# Interface edits in an antibody Fv modelled against ThiS

The target was the sulfur carrier protein ThiS from Halobiforma.

Target sequence: MQLECVFFGPFRDAVGEKTVHHEVEADRDADRVTVGTLLADLEATYPDLEGELLADDGTATAGDTVVTVDERNVTHLDGLETELDPSSVVRMIPSVYGG

Starting Fv, numbered sequentially along each chain: VH: EVQLVQSGAEVKKPGASVKVSCEASGYTDDDYITNWVRQATGQGPEWMGWMLLDGILTGYAQKFQGRVTLTGDTSISTAYMELSSLRSEDTAVYYCARGGLGGTKGPDAGFPLWGRGTLVTVSS VL: DIVMTQSPSILSASVGDRVTITCRASQTVDSNLAWYQQKPAEAPKLLIYKASNLQSGVPSRFSGSGSGTEFTLTISSLQPDDFGIYYCQQLISLPHNFGQGTKVEIK

Computed backbone of the complex, before any changes:
């Protein structure tokens, strides 16, 4: 599954590009890609993202990082379990103004 | 090179709303944060809220939550601040100020770019 | 909210003097502190970001230091163009509030 991933601030610097069409592998029988799956795969693909998107235990986003799917914050969806499809646009936004 | 051009002075009655515009002259592909800051005569600046690009994300000072709405339109490079239920203590100069999300100069690097301000006078 | 307290409120100095302005935060802001200069009828102008970094185009006589809760802005040799009001701002948490200002007057 290829997904449009948009990176802001330090994440953009870590990837080297603002927008990447990222390939995420999924089992055909499961055929399910979630936000959590994508973030883990991005950290595995880009060395400078390692530990920057997911919390150490993998159960939440790192710190105050904001992730949106089609302009909706995943905290208002299913969080890391939010399902993605090929038309999804996923934005990774670093802690912009703490709180 | 970017400049922020704000709409002209406004005079309003208590209970009205005001909408101030902030147009960026010049092109950038950088991610930017538009901040709104007001300053009453003889007072320090008061931060009101922020908006990423055209409103992807917003955040507000709790003092203004429910009265202030930030919006934008990147196709015309314009940000808007609307303040409702105006009171005389809302009389101030309203500034737009731009920060960025890029690299080591992230949003916590302060505001390098400011509009000239818009005087809003609320008089009964 | 984090309270930013500046001192002194008013500072009178002569051209050539070394001037120091302090800013205290009610809780740690790490190094997420900016300094601004405001002249009459103008918008604030960024001088220092992240506590100690000089903004492009700002004279090297300006410097910032500190971390945590206590910060200073120093003008090594005060010039006539430096009078005005100086503000600190914390950017670690919302609201990103300012200090109440320090007015620098020519003696």
């Amino acid at each position: 599954m290829q997904l449009e991933c948009v990176f802001f601030g330090p994440f953009r610097d870590a990837v080297g590009e603002k927008t990447v069409h990222h390939e995420v592998e999924a089992d055909r029988d499961a055929d399910r890609v979630t936000v959590g799956t994508l973030l883990a795969d991005l950290e595995a693909t880009y060395p400078d993202l390692e530990g920057e998107l997911l919390a150490d235990d993998g159960t939440a986003t790192a710190g105050d990082t904001v992730v949106t799917v089609d302009e909706r914050n995943v905290t208002h969806l299913d969080g890391l379990e939010t399902e993605l499809d090929p038309s999804s646009v996923v934005r990774m936004i670093p802690s912009v103004y703490g709180g | 090179e970017v400049q922020l051009v704000q709409s002209g002075a406004e005079v309003k009655k208590p209970g009205a709303s005001v909408k101030v515009s902030c147009e960026a002259s010049g092109y950038t592909d950088d991610d930017y944060i538009t901040n709104w800051v007001r300053q009453a005569t003889g007072q320090g600046p008061e931060w009101m809220g922020w908006m990423l690009l055209d409103g992807i994300l917003t955040g507000y000072a709790q003092k203004f939550q429910g009265r202030v709405t930030l919006t934008g339109d990147t196709s015309i490079s314009t940000a808007y601040m609307e303040l409702s239920s105006l009171r005389s203590e809302d009389t101030a100069v309203y500034y737009c100020a731009r920060g960025g999300l890029g690299g080591t100069k992230g949003p916590d690097a302060g505001f390098p770019l400011w509009g000239r301000g818009t005087l809003v006078t609320v008089s009964s | 909210d984090i309270v930013m307290t500046q001192s002194p409120s008013i500072l009178s100095a002569s051209v050539g003097d070394r001037v120091t302005i302090t800013c205290r935060a009610s809780q740690t802001v790490d190094s997420n502190l900016a300094w601004y200069q405001q002249k009459p009828a103008e918008a604030p102008k960024l001088l220092i970001y992240k506590a100690s970094n000089l903004q492009s185009g700002v004279p090297s006589r300006f410097s910032g230091s500190g971390s945590g809760t206590e910060f200073t802005l120093t003008i090594s040799s005060l010039q006539p163009d430096d009078f005005g009001i100086y503000y600190c701002q914390q950017l670690i948490s919302l609201p990103h509030n300012f200090g109440q200002g320090t007015k620098v007057e020519i003696k």

All structures were predicted, and each effect was derived by comparing computed interfaces rather than by measurement.

## 1. VL Leu94Tyr

VL Leu94, in CDR-L3, rested against target Tyr97 and was changed to tyrosine. Of the two, the starting design and the Leu94Tyr variant, the better predicted binder was the starting design, which remained the working design. The variant could not be placed reliably on the target. The larger, more rigid ring may have crowded the space around target Tyr97.

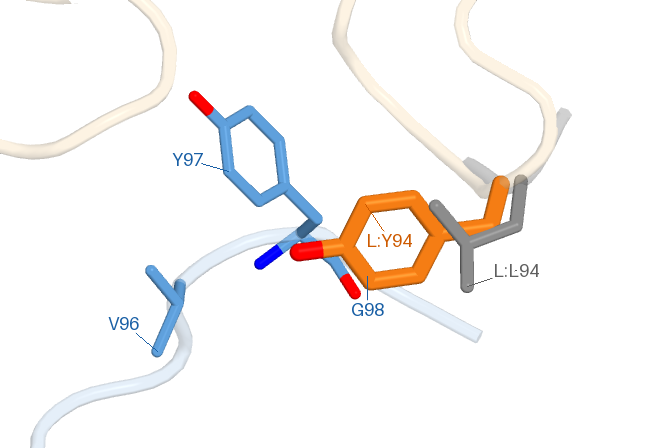
VL Leu94Tyr, overlaid on the earlier pose near target Val96, Tyr97 and Gly98, with the old side chain gray, the new one orange and target residues blue. Throughout, dashed lines are the polar contacts of just the one model drawn; the text counts only contacts that most of the models share.

## 2. VH Gly102Asn and VL Ile92Val

VH Gly102 in CDR-H3 grazed target Gly9, and VL Ile92 in CDR-L3 grazed target Gly98. The paired edits were predicted to be binding-neutral and were not kept. VH Asn102 lay lightly against target Gly9 and Asp13, and VL Val92 against target Tyr97, Gly98 and Gly99. Both positions stayed peripheral, which probably explained the tolerance.

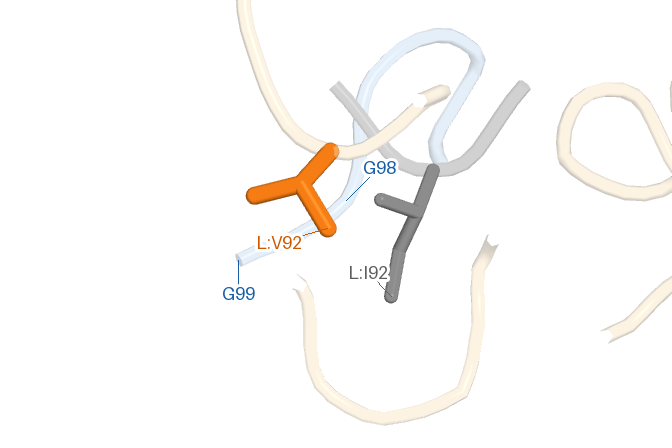
VL Ile92Val beside target Gly98 and Gly99.

## 3. VH Pro107Phe and VL His96Lys

VH Pro107 in CDR-H3 lay against target Val96 and Tyr97 and hydrogen-bonded to the latter through its backbone. VL His96 in CDR-L3 also contacted that tyrosine. Relative to the working design, the edits did not appreciably alter the predicted association, and they were set aside.

The pose moved. VH Phe107 covered target Gly9, Pro10, Pro94 and Val96, VL Lys96 hydrogen-bonded to the backbone of target Tyr97, and VH Ile56 reached target Glu71. These contacts may have offset the lost packing around the tyrosine.

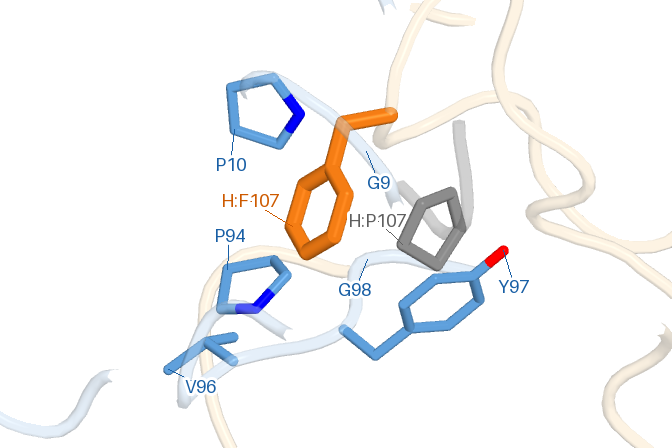
VH Pro107Phe, with the old binder overlaid on the new pose, near target Gly9, Pro10, Pro94, Val96 and Tyr97.

## 4. VH Asp31Ser and VH Leu101Ala

VH Asp31 in CDR-H1 contacted target Phe8 and formed salt bridges with target Arg12 and Lys18. VH Leu101 in CDR-H3 sat against target Phe8 and Val96. Taken together, the edits appeared to disfavor binding in the prediction and were dropped. No dependable pose emerged. Serine removed the charge and alanine most of the hydrophobic side chain, and either loss could have been responsible.

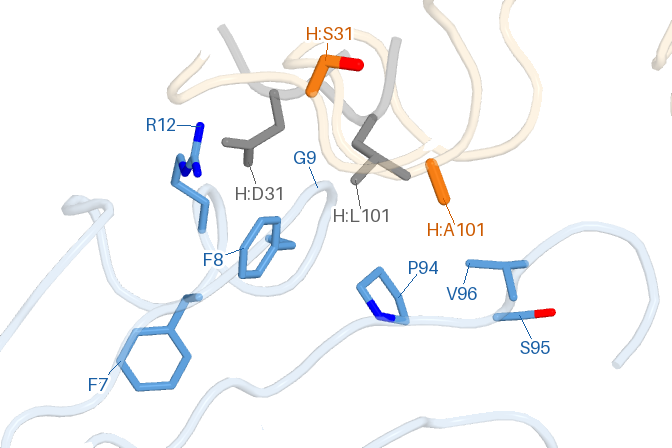
VH Asp31Ser and VH Leu101Ala near target Phe8, Arg12 and Val96.

## 5. VH Asp31Asn and VH Leu101Gly

The same salt-bridging aspartate became asparagine, and the leucine against target Phe8 and Val96 became glycine. Between this variant and the working design, the prediction favored the working design, which was retained. The variant's placement was uncertain. Asparagine preserved the approximate shape of aspartate without its charge, but the simultaneous removal of the leucine side chain prevented a clean test of the salt bridges.

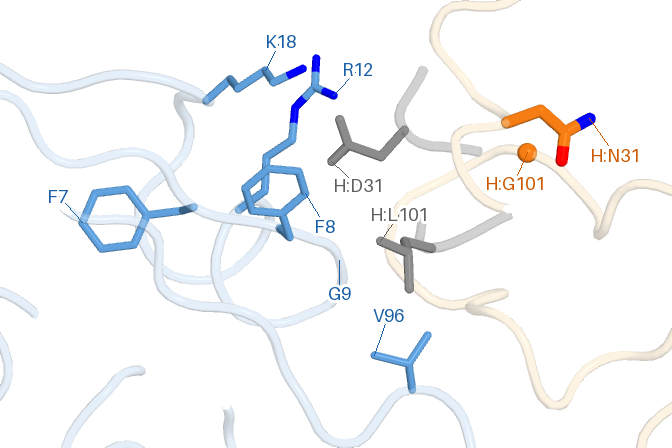
VH Asp31Asn and VH Leu101Gly, overlaid on the earlier pose near target Phe8, Arg12, Lys18 and Val96.

## 6. VH Ile33Leu and VH Leu52Ser

VH Ile33 in CDR-H1 contacted target Val96 and Tyr97, while VH Leu52 in CDR-H2 met target Phe8 and Ile93. The combination was a predicted loss for binding and was discarded. The complex was not modelled with confidence. A small polar serine would cover those nonpolar strand residues poorly, although the altered branching at VH position 33 could also have mattered.

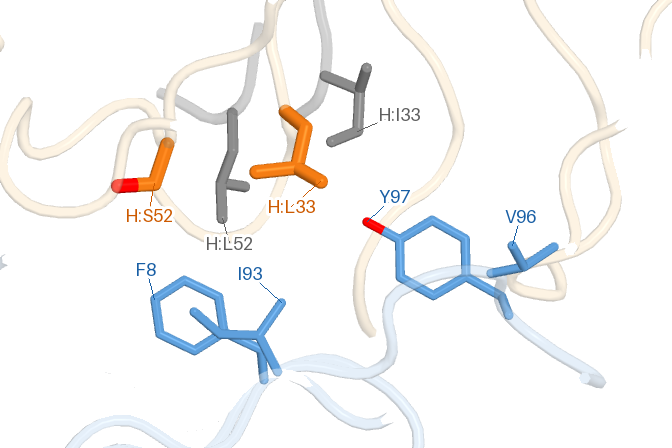
VH Ile33Leu and VH Leu52Ser near target Phe8, Ile93, Val96 and Tyr97.

## 7. VH Asp31Pro and VH Gly103Asp

VH Asp31 paired with target Arg12 and Lys18, and VH Gly103 in CDR-H3 brushed target Asp13. Relative to the working design, the edits weakened the predicted association and were not adopted. No reliable binding mode was found. Proline removed a charge and constrained the loop, while the new aspartate may have been repelled by target Asp13.

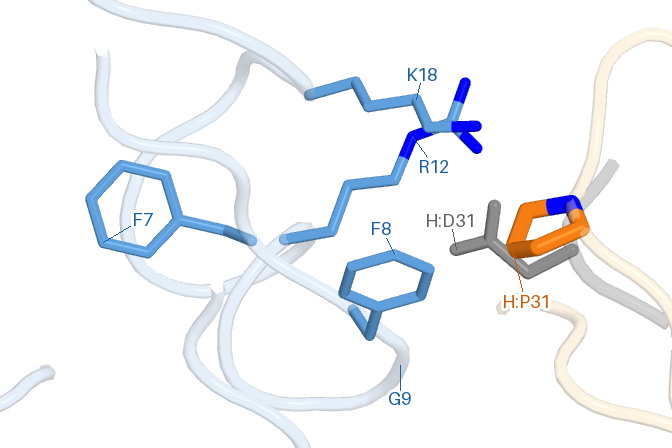
VH Asp31Pro, overlaid on the earlier pose near target Phe8, Arg12 and Lys18.

## 8. VH Leu57Ser

VH Leu57 in CDR-H2 lay across target Val66 and Ile93, both in strands. Taken on its own, Leu57Ser appeared to disfavor modelled binding, so the leucine stayed. The variant lacked a trustworthy pose. Serine was probably too short and polar to cover this aliphatic patch.

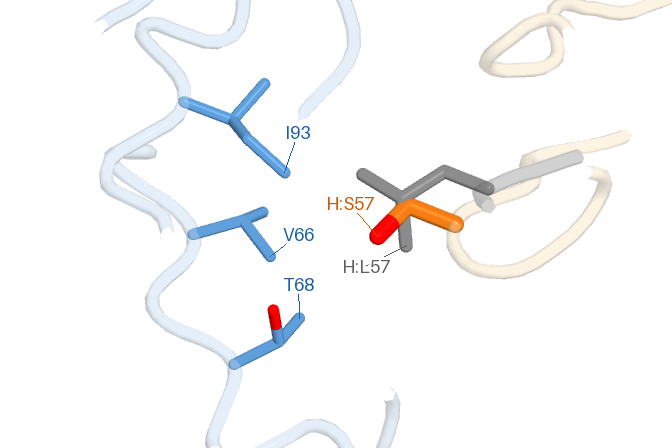
VH Leu57Ser near target Val66, Thr68 and Ile93.

## 9. VL His96Leu

VL His96, which contacted target Tyr97, was changed to leucine. Of the two, the working design and the His96Leu variant, the better predicted binder was the variant, and it became the working design.

VL Leu96 kept the contact with the tyrosine. In addition, VH Ile56 now met target Phe8 and VH Leu101 met target Pro94. A nonpolar side chain of moderate size may have fitted the tyrosine ring better than the polar imidazole, allowing the heavy-chain loops to settle more closely.

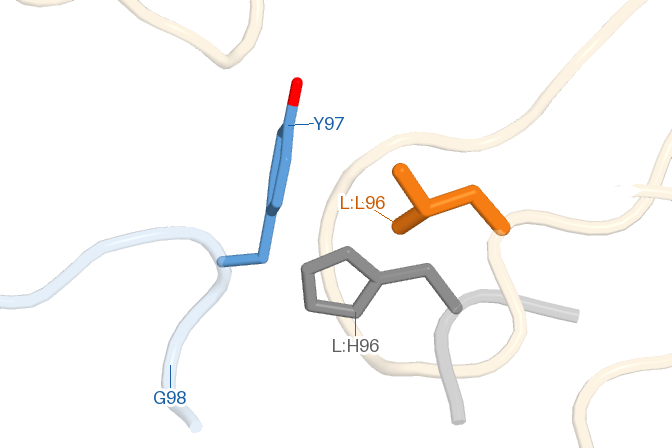
VL His96Leu beside target Tyr97 and Gly98.

## 10. VH Leu57Phe and VL Ser93Asp

VH Leu57 covered target Val66 and Ile93, and VL Ser93 in CDR-L3 made only glancing contact with target Tyr97. The pair was a computed loss for binding and was not carried forward.

VH Phe57 kept both partners and added target Thr68, whereas VL Asp93 had no consistent contact. VH Ile56 moved from target Phe8 to Glu71. VH Asp31 gained packing against target Arg12, but the VH Asp29 backbone lost its hydrogen bond to that arginine. The larger ring may have displaced neighboring contacts, though a cost from the added charge could not be excluded.

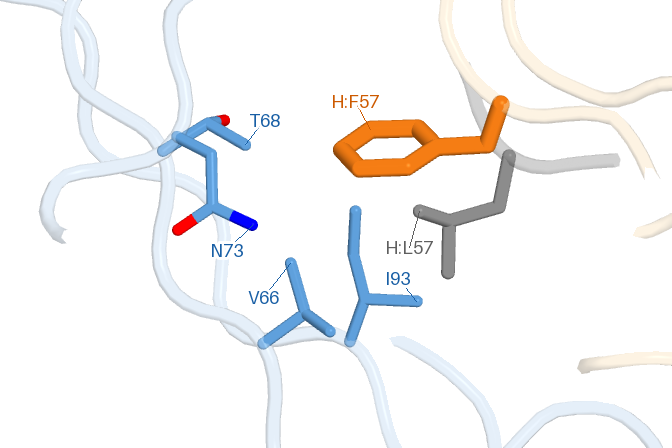
VH Leu57Phe near target Val66, Thr68, Asn73 and Ile93.

## 11. VH Ile33Val and VH Ile56Pro

In the working design, VH Ile33 contacted target Val96, and VH Ile56 in CDR-H2 contacted target Phe8. The edits strengthened the predicted association, and both entered the working design.

VH Val33 retained target Val96, while VH Pro56 rested against target Glu71. Nearby, VH Asp54 gained contact with target Phe8, a salt bridge to target Lys18 and a hydrogen bond from its backbone to target Arg91. Proline may have shaped CDR-H2 to present this aspartate, although neither edit was tested alone.

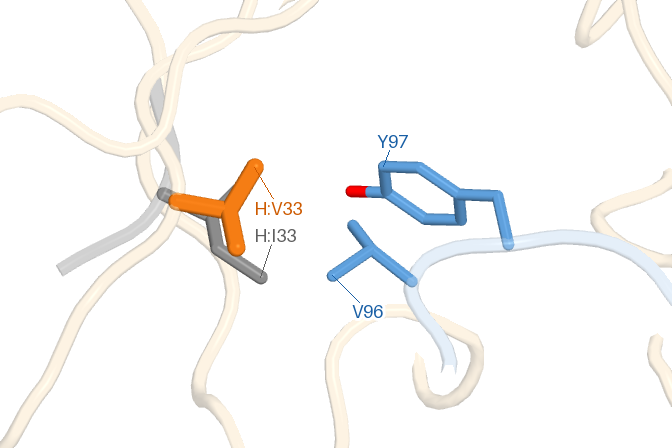
VH Ile33Val beside target Val96 and Tyr97.

## 12. VH Gly102Asp and VH Asp108Phe

Within CDR-H3, VH Gly102 skimmed target Pro10 and VH Asp108 skimmed target Tyr97. Taken together, the edits appeared to disfavor predicted binding strongly, and neither was kept.

VH Asp102 remained marginal, VH Phe108 pressed against target Val96 and Tyr97, and VH Asp54 gained a salt bridge to target Arg91. However, VH Val33 lost target Val96, and hydrogen bonds disappeared between VH Asn35 and target Tyr97 and between the VH Gly55 backbone and target Arg91. The new ring may have intruded on an already filled site, and the acid at VH position 102 may have added to the cost.

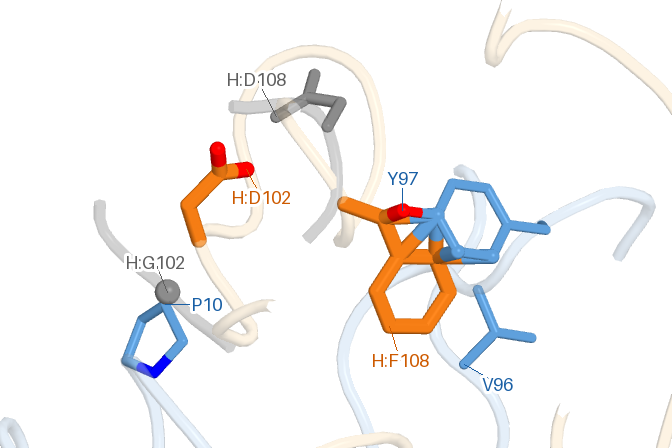
VH Asp108Phe and VH Gly102Asp near target Pro10, Val96 and Tyr97.

## 13. VL Leu91Val and VL Leu96Phe

In CDR-L3, VL Leu91 touched target Tyr97 lightly, while VL Leu96 sat firmly against it. Of the two designs, the working design was by far the better predicted binder and was retained.

VL Val91 grazed target Tyr97 and Gly98, and VL Phe96 still contacted the tyrosine. VH Pro107, however, lost both its packing against target Val96 and its backbone hydrogen bond to target Tyr97. Extra bulk at VL position 96 may have pushed this target loop away from CDR-H3, although the valine's contribution was unresolved.

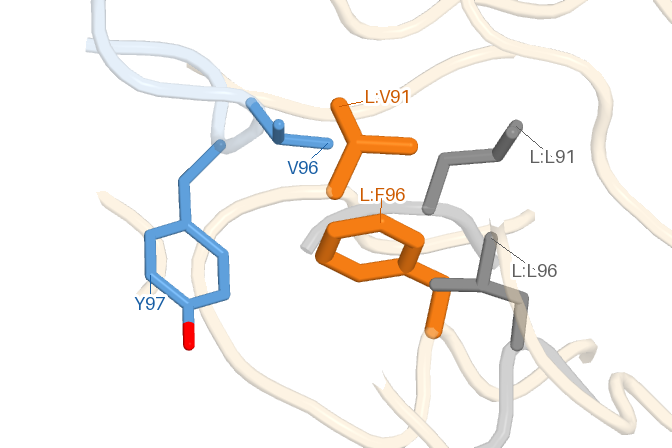
VL Leu96Phe and VL Leu91Val near target Val96 and Tyr97.

## 14. VH Gly55Val and VH Pro56Thr

The backbone of VH Gly55 in CDR-H2 hydrogen-bonded to target Arg91, and VH Pro56 lay against target Glu71. The double edit was a predicted loss for binding and was set aside.

VH Val55 contacted target Ile93 instead, VH Thr56 only brushed target Glu71, and the VH Asp54 backbone also lost its bond to target Arg91. Glycine and proline have distinctive backbone preferences, so replacing both probably reshaped the loop.

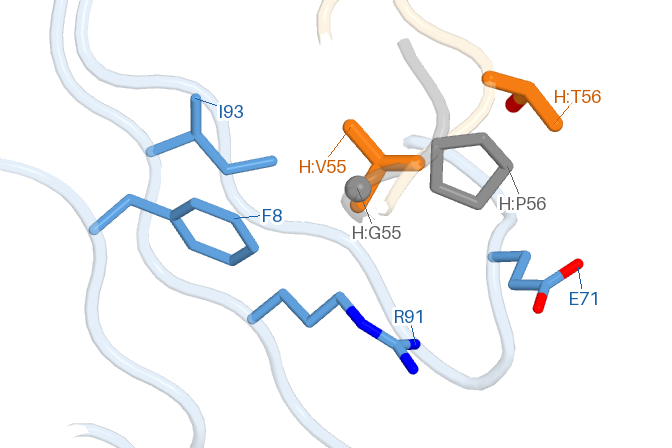
VH Gly55Val and VH Pro56Thr near target Phe8, Glu71, Arg91 and Ile93.

## 15. VH Gly55Asp and VH Gly102Asp

Aspartate replaced both VH Gly55, whose backbone bonded to target Arg91, and VH Gly102, which lay lightly against target Pro10. Relative to the working design, the edits greatly weakened the predicted association and were dropped. No credible pose was obtained, despite the possibility of an acid pairing with the arginine. Lost glycine flexibility or poorly placed charge at either site could have been the cause.

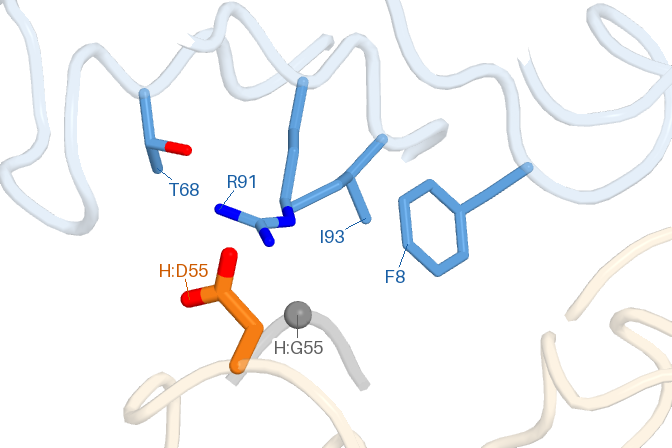
VH Gly55Asp near target Phe8, Thr68, Arg91 and Ile93.

## 16. VH Trp50Leu and VH Gly55Gln

VH Trp50 in CDR-H2 lay against target Val96 and Tyr97, and VH Gly55 made its backbone bond to target Arg91. Taken together, the edits appeared to disfavor modelled binding markedly, leaving the working design unchanged.

The binder shifted. VH Leu50 kept only target Val96, and VH Gln55 loosely touched target Phe8, Thr68, Glu71 and Arg91. Backbone-to-backbone hydrogen bonds linked VH Gly102 to target Ser95 and VL Leu91 to target Gly98. Meanwhile, VH Asp29, Asn35 and Asp54 lost interactions with target Arg12, Tyr97 and Phe8, respectively. Removing the broad indole, the glycine or both probably unseated the earlier arrangement.

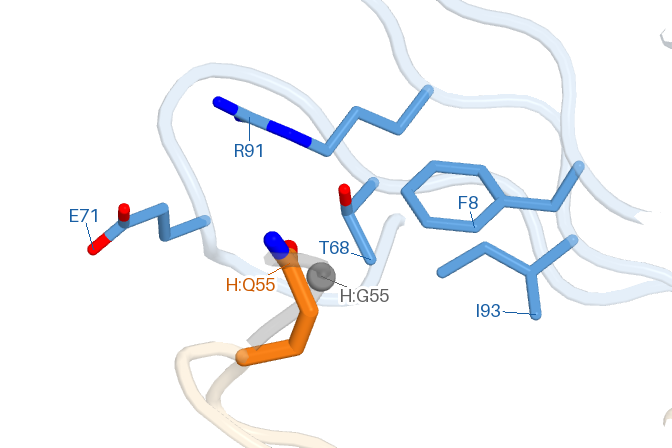
VH Gly55Gln near target Phe8, Thr68, Glu71, Arg91 and Ile93.

## 17. VH Asp54Glu and VH Gly99Ala

VH Asp54 contacted target Phe8, formed a salt bridge with target Lys18 and bonded to target Arg91 through its backbone. VH Gly99 in CDR-H3 had no persistent target contact. Of the two designs, the variant was the better predicted binder and became the working design.

VH Glu54 preserved these interactions and VH Ala99 just reached target Tyr97, while the VH Gly55 bond to target Arg91 disappeared. The contacts did not clearly explain the gain. The longer acid may have reached the lysine more easily, or alanine may have steadied CDR-H3.

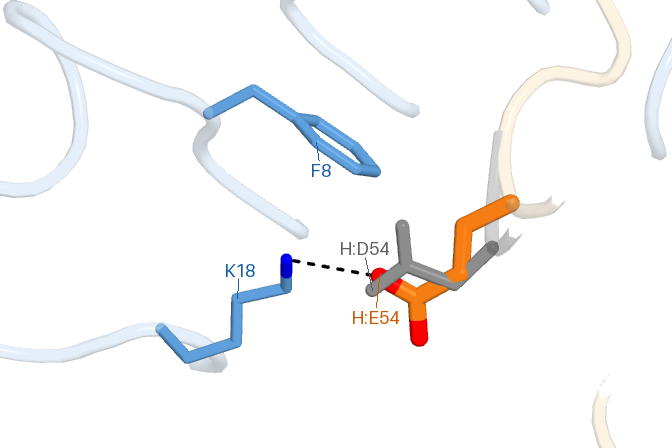
VH Asp54Glu beside target Phe8 and Lys18.

## 18. VH Asp31Trp and VH Leu52Arg

VH Asp31 contacted target Phe8, hydrogen-bonded to the target Gly9 backbone and paired with target Arg12 and Lys18. VH Leu52 met target Phe8 and Ile93. The edits were a large predicted loss for binding and were discarded. The variant could not be positioned with confidence. Tryptophan could not form the salt bridges, and arginine would bring a long, charged side chain onto a nonpolar patch, so either might have disrupted the interface.

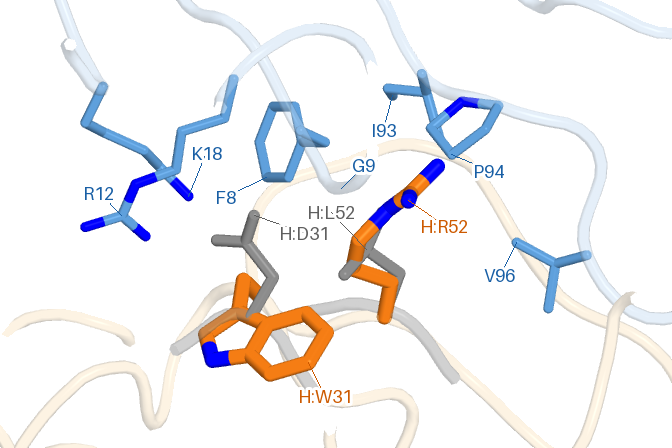
VH Asp31Trp and VH Leu52Arg, overlaid on the earlier pose near target Phe8, Gly9, Arg12, Lys18 and Ile93.

## The resulting design and what the predictions favored

The best design carried VH Ile33Val, Asp54Glu, Ile56Pro and Gly99Ala together with VL His96Leu. It was predicted to bind far better than the starting design, although its interface was modelled with only moderate confidence.

Final sequence: VH: EVQLVQSGAEVKKPGASVKVSCEASGYTDDDYVTNWVRQATGQGPEWMGWMLLEGPLTGYAQKFQGRVTLTGDTSISTAYMELSSLRSEDTAVYYCARAGLGGTKGPDAGFPLWGRGTLVTVSS VL: DIVMTQSPSILSASVGDRVTITCRASQTVDSNLAWYQQKPAEAPKLLIYKASNLQSGVPSRFSGSGSGTEFTLTISSLQPDDFGIYYCQQLISLPLNFGQGTKVEIK

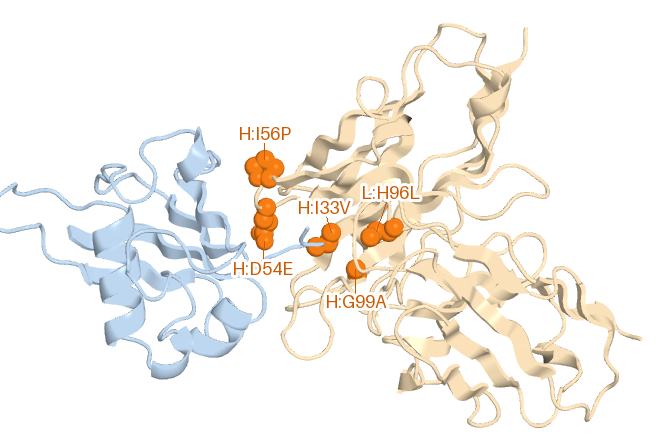
The final complex, with the target pale blue, the binder pale orange and side chains differing from the start shown as orange spheres.

The predictions favored a close, largely nonpolar enclosure of target Val96 and Tyr97, built from VH Val33, Trp50 and Pro107 and VL Leu94 and Leu96, with hydrogen bonds to the tyrosine from VH Asn35 and the VH Pro107 backbone. They also favored leucines over the adjoining hydrophobic surface: VH Leu52 against target Phe8 and Ile93, VH Leu57 against target Val66 and Ile93, and VH Leu101 against target Phe8 and Pro94.

At the basic edge, the preferred arrangement placed VH Asp31 against target Arg12 and Lys18, and VH Glu54 against Lys18. The backbones of VH Asp29 and Glu54 bonded to target Arg12 and Arg91, respectively, with VH Gly55 and Pro56 probably shaping CDR-H2.

The predictions argued against larger aromatic residues at VL positions 94 and 96 or VH position 108, serine in place of the interface leucines, removal of VH Asp31, Trp50 or Gly55, and added acids at VH positions 102 and 103. Most of these cautions came from paired edits, and only VL Leu94Tyr and VH Leu57Ser were shown to be unfavorable alone in the models.